The starting design was a 66-residue minibinder, modelled with its second and third helices lying against an SH3 domain-containing protein from Staphylococcaceae.

Target: MKDYFISQIKTYYDGEIPKGSTVKPSKPSSNISSGKWQKNQYGTWWMKESATFTCGGSPILARVGSPFLSAQEGYWFQPGGYVNYDEVCIQDGHVWIGYTFKGVRYYLPIRTVKGTPPNHVAGSLWGTIK

Starting design: MKEIRRLYRAMKNARGPDEYQDLRDAFMMAAARAGLNKRERKEFMRMHDEAYRIHVARMEAARRAA

Folding the sequences together gives this model.
């Protein structure tokens, strides 16, 4: 019934990706230590991590350009959607994954988190990671 | 849907960031277990967006007041 597994189906079609790029995260790209949390100029904790996230049973709204709850709305991940990500952030009480899709940088919140690194406590993962 | 709507209302009335986060986690997991059909997913997304905006506005107001 609703088990049509989508091999990467988006939940909306109204034009591609909104282009209200008011904020872009600054990422130092020259010498970033993978596996260690770093803090950028906006106070966002981040690190490089590459893996595949698959959305669980609840839709999740991806944000454009930065991992903030106030960032521009992107698109909804539906159950079973997946993405290869290359960045993890802690911001606004959430753990986010960062990835680029069709030339646009997105951030997707995948679990809640309390506190800041290294003493943060994460909530349930809203999907799976391989 | 009744449990999901209850959690949505609780999120809107959360007294602080920690309570909101616990309720948000429960809200997401309840929806995942329910196996929502297409109509229910649309309702879920509207509830999610409204609760988000209220919480974000409260966080921004608290930050500016500090």
């Amino acid at each position: 019934m609703k088990d049509y597994f989508i091999s990467q189906i988006k939940t909306y079609y109204d034009g591609e990706i909104p282009k209200g790029s008011t904020v872009k995260p600054s990422k130092p790209s020259s010498n970033i230590s993978s596996g260690k949390w770093q803090k950028n100029q906006y106070g966002t904790w981040w690190m490089k991590e590459s893996a595949t996230f698959t959305c669980g049973g609840s839709p999740i709204l991806a944000r454009v350009g930065s991992p903030f709850l106030s960032a521009q709305e992107g698109y909804w991940f539906q159950p079973g959607g997946y993405v290869n990500y290359d960045e993890v952030c802690i911001q606004d009480g959430h753990v986010w994954i960062g990835y680029t899709f069709k030339g646009v940088r997105y951030y997707l919140p995948i679990r809640t988190v309390k506190g800041t690194p290294p003493n943060h406590v994460a909530g349930s993962l809203w999907g799976t990671i391989k | 849907m009744k449990e999901i709507r209850r959690l949505y209302r609780a999120m809107k009335n959360a007294r602080g960031p920690d309570e909101y986060q616990d309720l948000r986690d429960a809200f997401m997991m309840a929806a995942a277990r329910a196996g929502l059909n297409k109509r229910e997913r649309k309702e879920f997304m509207r509830m999610h967006d409204e609760a988000y905006r209220i919480h974000v506005a409260r966080m921004e107001a608290a930050r500016r007041a500090a």

On helix 2, the binder's D25 hydrogen-bonded to the target's S124 and W126, while D22 formed a salt bridge with target K114. Helix 3 ran across the target's P59, W76 and L69. All structures and binding effects here came from computation, not experiment.

## Round 1: Q21L and Y52M

Together, Q21L and Y52M made a far better predicted binder than the start. Leucine kept glutamine's contacts with target G93 and T112 and added Y12, which binder P17 now also touched. Methionine stayed on target L69 but gave up R63. A nonpolar side chain may suit position 21, though neither mutation was tested alone. Both were carried forward.

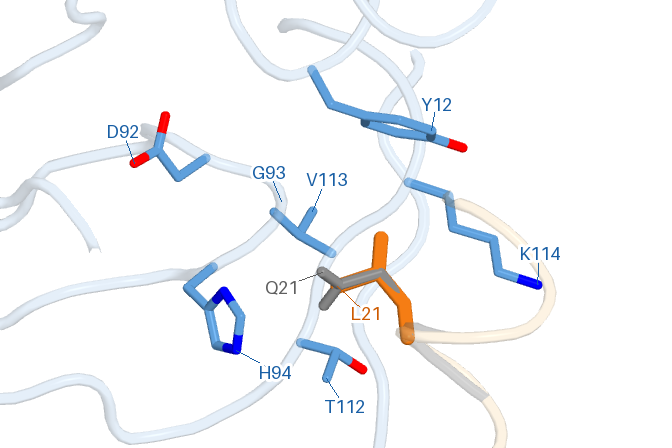
Q21L near target Y12, G93 and T112, with the old side chain gray, the new one orange and target residues blue. Only one of the repeated predictions is pictured each time, with dashes for its possible hydrogen bonds; some don't hold up in repeat predictions, and the text doesn't count them.

## Round 2: D18V and D49H

With D18V and D49H, the variant was predicted to bind far more weakly than the best design so far. Valine could not make aspartate's hydrogen bonds to target Y4 and Y12. Histidine removed a negative charge near target E73 but found no lasting partner. The binder shifted, and both mutations were dropped.

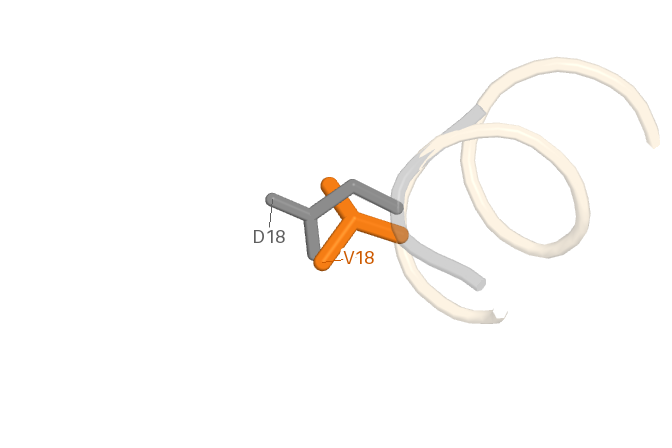
D18V, with the old binder overlaid on the new pose and no target residue close enough to show.

## Round 3: D49R and R63E

Pairing D49R with R63E gave a far poorer predicted binder. Binder D49 had sat near target E73, while binder R63 had touched target I9 and hydrogen-bonded to the G15 backbone. The variant could not be placed reliably, so the cause stayed unclear. Neither mutation was kept.

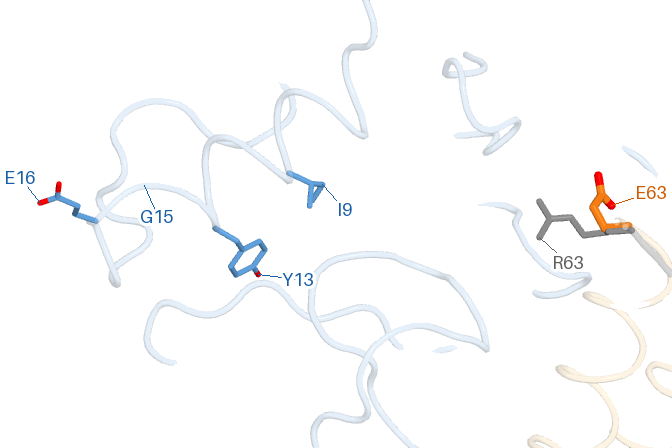
R63E beside target I9, Y13, G15 and E16.

## Round 4: R15L and D22I

The variant carrying R15L and D22I was predicted to bind more weakly and was set aside. The binder's loop residue 15 lost contact with target M1, and position 22 lost its salt bridge to target K114. Neither nonpolar replacement made a steady contact, so the lost charge pair probably went uncompensated.

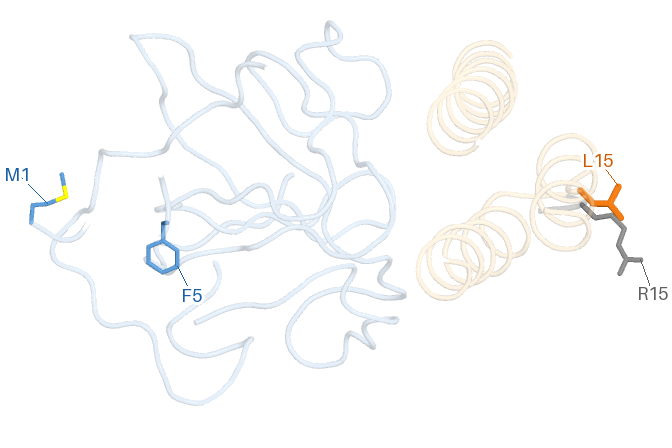
R15L near target M1 and F5.

## Round 5: R15Y and M59F

R15Y and M59F produced a far poorer predicted binder and were discarded. Binder R15 had touched target M1, and M59 on helix 3 had rested against target F5, I9 and Y13. Rigid rings may fit these spots less readily than flexible chains, but there was no trustworthy pose to check.

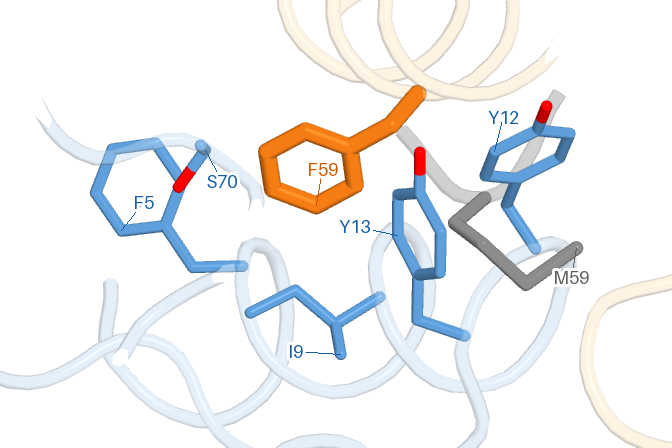
M59F among target F5, I9 and Y13.

## Round 6: L21R and R24F

After L21R and R24F, the design was predicted to bind far more weakly. Arginine at 21 reached the backbone of target V113 but left Y12. Phenylalanine stayed against target W126 but could not hydrogen-bond to H94. These losses, along with a shift of the binder, may explain the result. Both mutations were rejected.

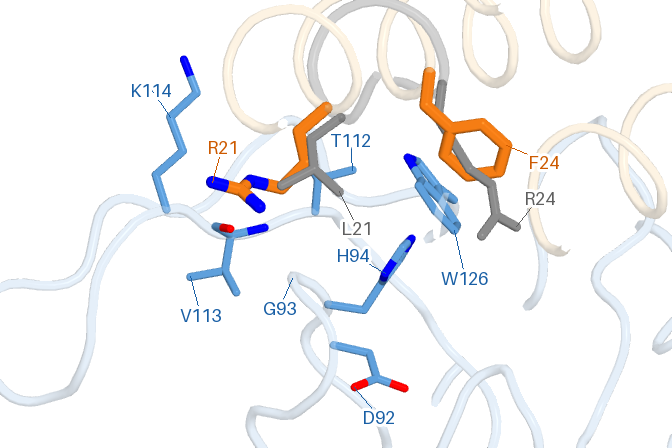
L21R and R24F facing target H94, T112, V113 and W126.

## Round 7: L21G and A32T

L21G with A32T yielded a poorer predicted binder, which was not retained. Threonine added hydrogen bonding to target S58, but glycine, having no side chain, only grazed target T112, and the binder shifted. The missing packing at position 21 plausibly outweighed the new bonds.

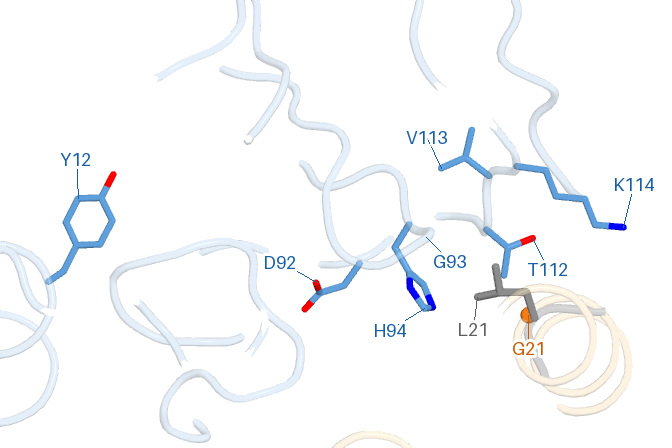
L21G opposite target Y12, G93 and T112.

## Round 8: R41Q and M59W

The R41Q and M59W variant was predicted to bind more weakly and was dropped. Arginine had lain against target P59 and P79, which the shorter glutamine only brushed. Tryptophan exchanged target F5 and Y13 for L69 and D92. New contacts near the end of helix 3 apparently did not repay the losses.

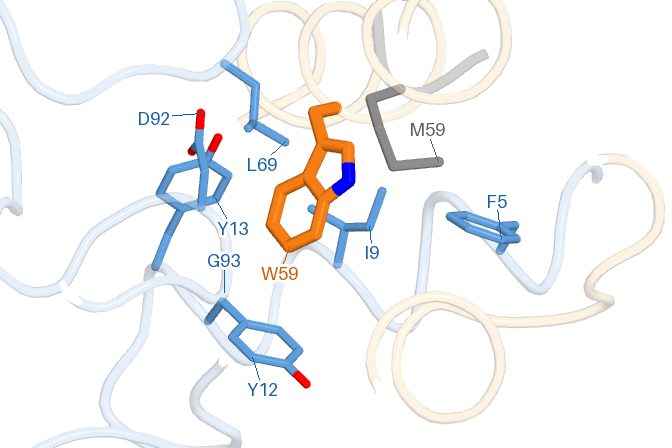
M59W near target I9, L69 and D92.

## Round 9: D25Q and A31T

A far poorer predicted binder came from D25Q and A31T, and neither was kept. Binder D25 had hydrogen-bonded to target S124 and W126, whereas A31 had hardly reached target G57 and S58. Disturbing the aspartate's bonds seems the likelier cause, though the variant gave no dependable pose.

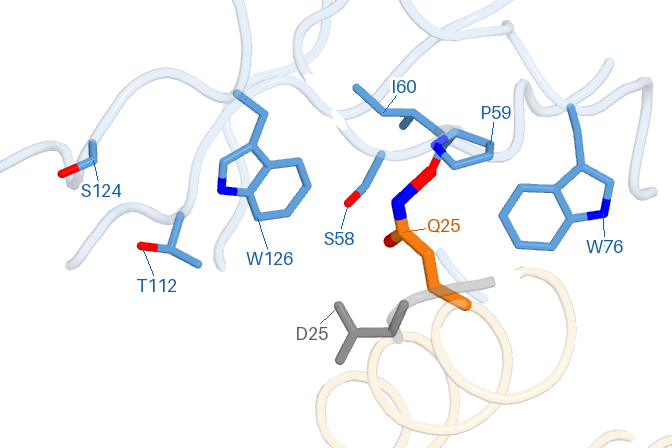
D25Q with target S58, T112, S124 and W126.

## Round 10: L21V and M45I

With L21V and M45I, the design was predicted to bind more tightly. Valine held on to target G93 and T112 and traded Y12 for K114, while isoleucine sat against target W76 as methionine had. Compact, branched side chains may fit these surfaces well, though their separate effects are unknown. This became the best design so far.

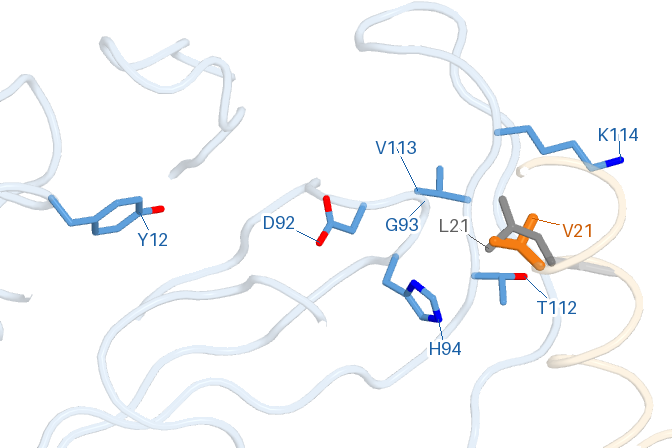
L21V beside target G93, T112 and K114.

## Round 11: M28F and M52R

Introducing M28F and M52R made a far poorer predicted binder, which was discarded. The two methionines had leaned on target W126 and L69, respectively. A rigid ring and a charge may suit those nonpolar contacts poorly, but no reliable placement emerged to show it.

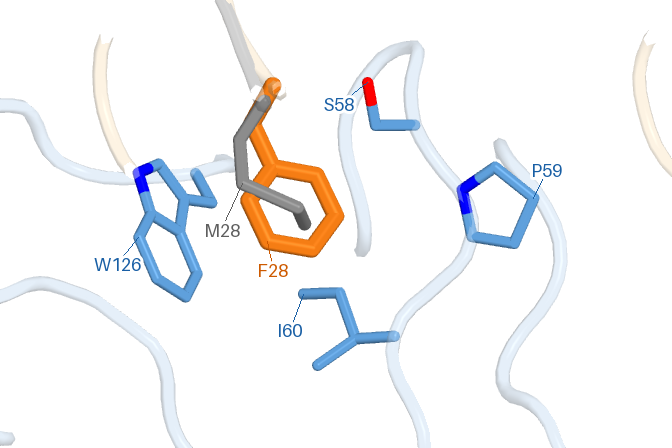
M28F overlaid on the earlier pose, near target S58, P59, I60 and W126.

## Round 12: R24D and D49R

Two charge reversals, R24D and D49R, gave a better predicted binder. Aspartate at 24 preserved the hydrogen bond to target H94 and the contact with W126. Arginine at 49 replaced a like-charge pairing with a salt bridge to target E73 and also lay against W76.

That attraction is a plausible source of the gain, although D49R was never isolated and had fared differently alongside R63E in an earlier design. Both mutations joined the best design so far.

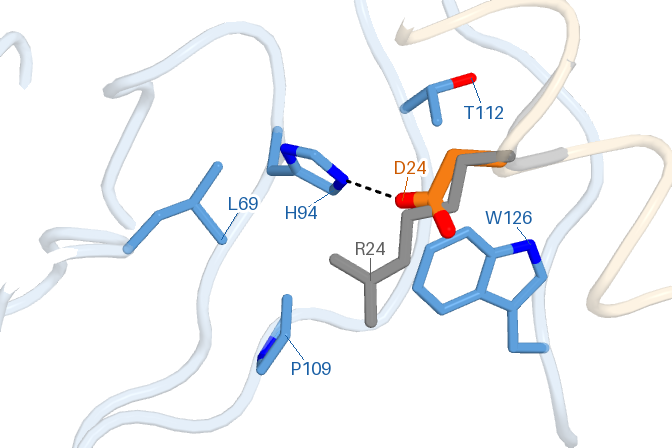
R24D beside target H94 and W126.

## Round 13: I45V and M52W

I45V plus M52W was predicted to bind more weakly and was not adopted. Tryptophan spread beyond target L61 onto R63, E73 and W76. However, the smaller valine lost target P59, and binder R49 came away from target W76, perhaps crowded by the new ring.

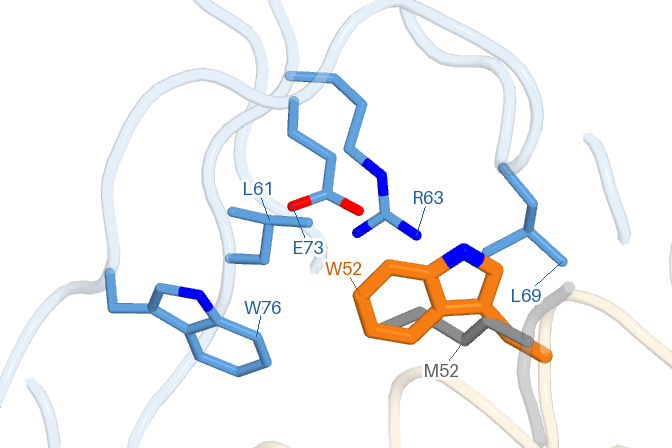
M52W against target L61, R63, E73 and W76.

## Round 14: D18Q and R49K

D18Q and R49K resulted in a poorer predicted binder and were dropped. The binder took a different pose, with glutamine touching target D3 instead of K114. Lysine kept the positive charge but lost target E73 and W76, suggesting that charge alone may not hold that contact.

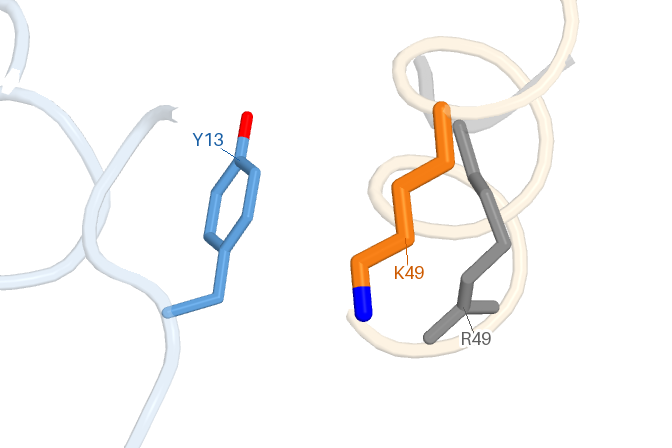
R49K near target Y13, with the old binder overlaid on the new pose.

## Round 15: D25E and A31D

The design with D25E and A31D was predicted to bind far more weakly and was rejected. Glutamate retained the bonds to target S124 and W126 and added T112, while D31 bonded to target S58. Binder D18 and D24 lost their packing on target K114 and W126, but the contacts do not explain so large a decline.

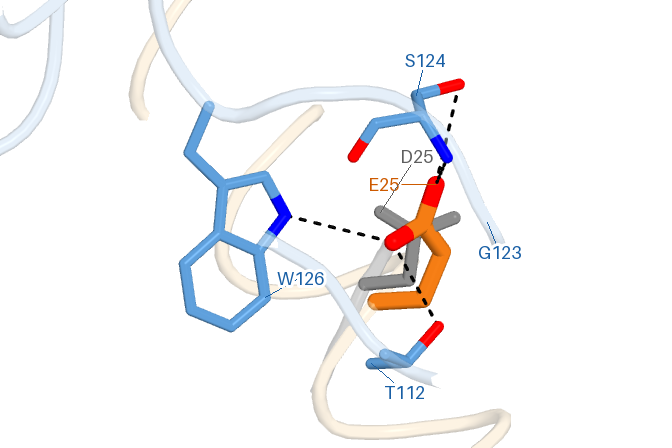
D25E among target T112, G123, S124 and W126.

## Round 16: A32F and M52L

Combining A32F and M52L gave a poorer predicted binder, so neither stayed. Phenylalanine added target G56 and W126, while leucine only skimmed target L61. Binder D18, V21 and D24 all lost packing, hinting that bulk at position 32 disturbed the seating of helix 2.

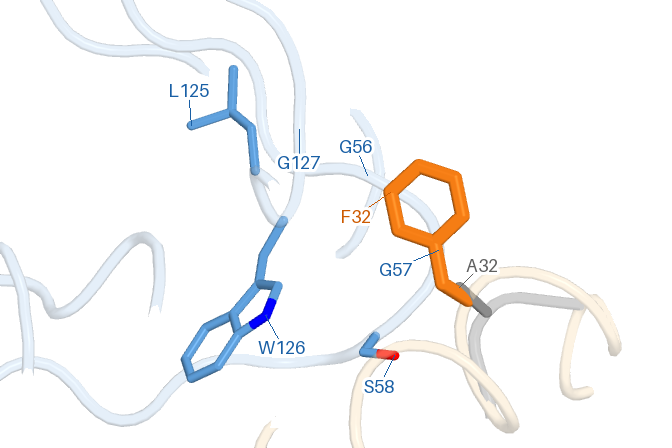
A32F near target G56, G57 and W126.

## Round 17: D24Y and A32N

With D24Y and A32N, the variant was predicted to bind far more weakly and was set aside. Tyrosine touched target H94 without hydrogen-bonding to it. Asparagine bonded to target G57, S58 and W126, but binder D25 lost its own bond to W126. The larger side chains may have displaced more useful interactions.

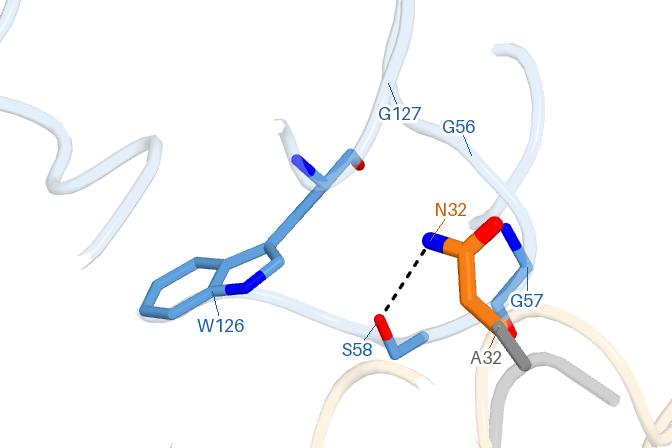
A32N beside target G57, S58 and W126.

## What this target wants

The best design overall carried Q21V, R24D, M45I, D49R and Y52M relative to the start. It was predicted to bind far more tightly, with a confidently modelled interface.

Final design: MKEIRRLYRAMKNARGPDEYVDLDDAFMMAAARAGLNKRERKEFIRMHREAMRIHVARMEAARRAA

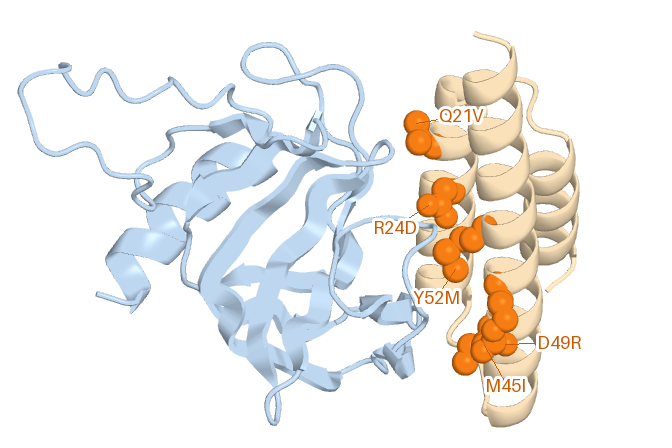
The final complex, with the target pale blue, the binder pale orange and side chains that differ from the start as orange spheres.

On binder helix 2, the predictions favor a compact nonpolar residue at 21 against target G93 and T112, an acid at 22 for target K114, and a side chain at 24 that hydrogen-bonds to target H94. They also favor keeping aspartate at 25 for target S124 and W126, methionine at 28, and a small alanine at 32 beside target G57.

On helix 3, they favor arginine at 41 against target P59 and P79, isoleucine at 45 on target P59 and W76, arginine at 49 opposite target E73, and flexible methionine at 52 by target L61.

Because mutations came in pairs, each preference is an inference. With that caution, the predictions argue against replacing binder D25, putting aromatic rings at 24 or 28, or enlarging 31 and 32, even when the change adds contacts.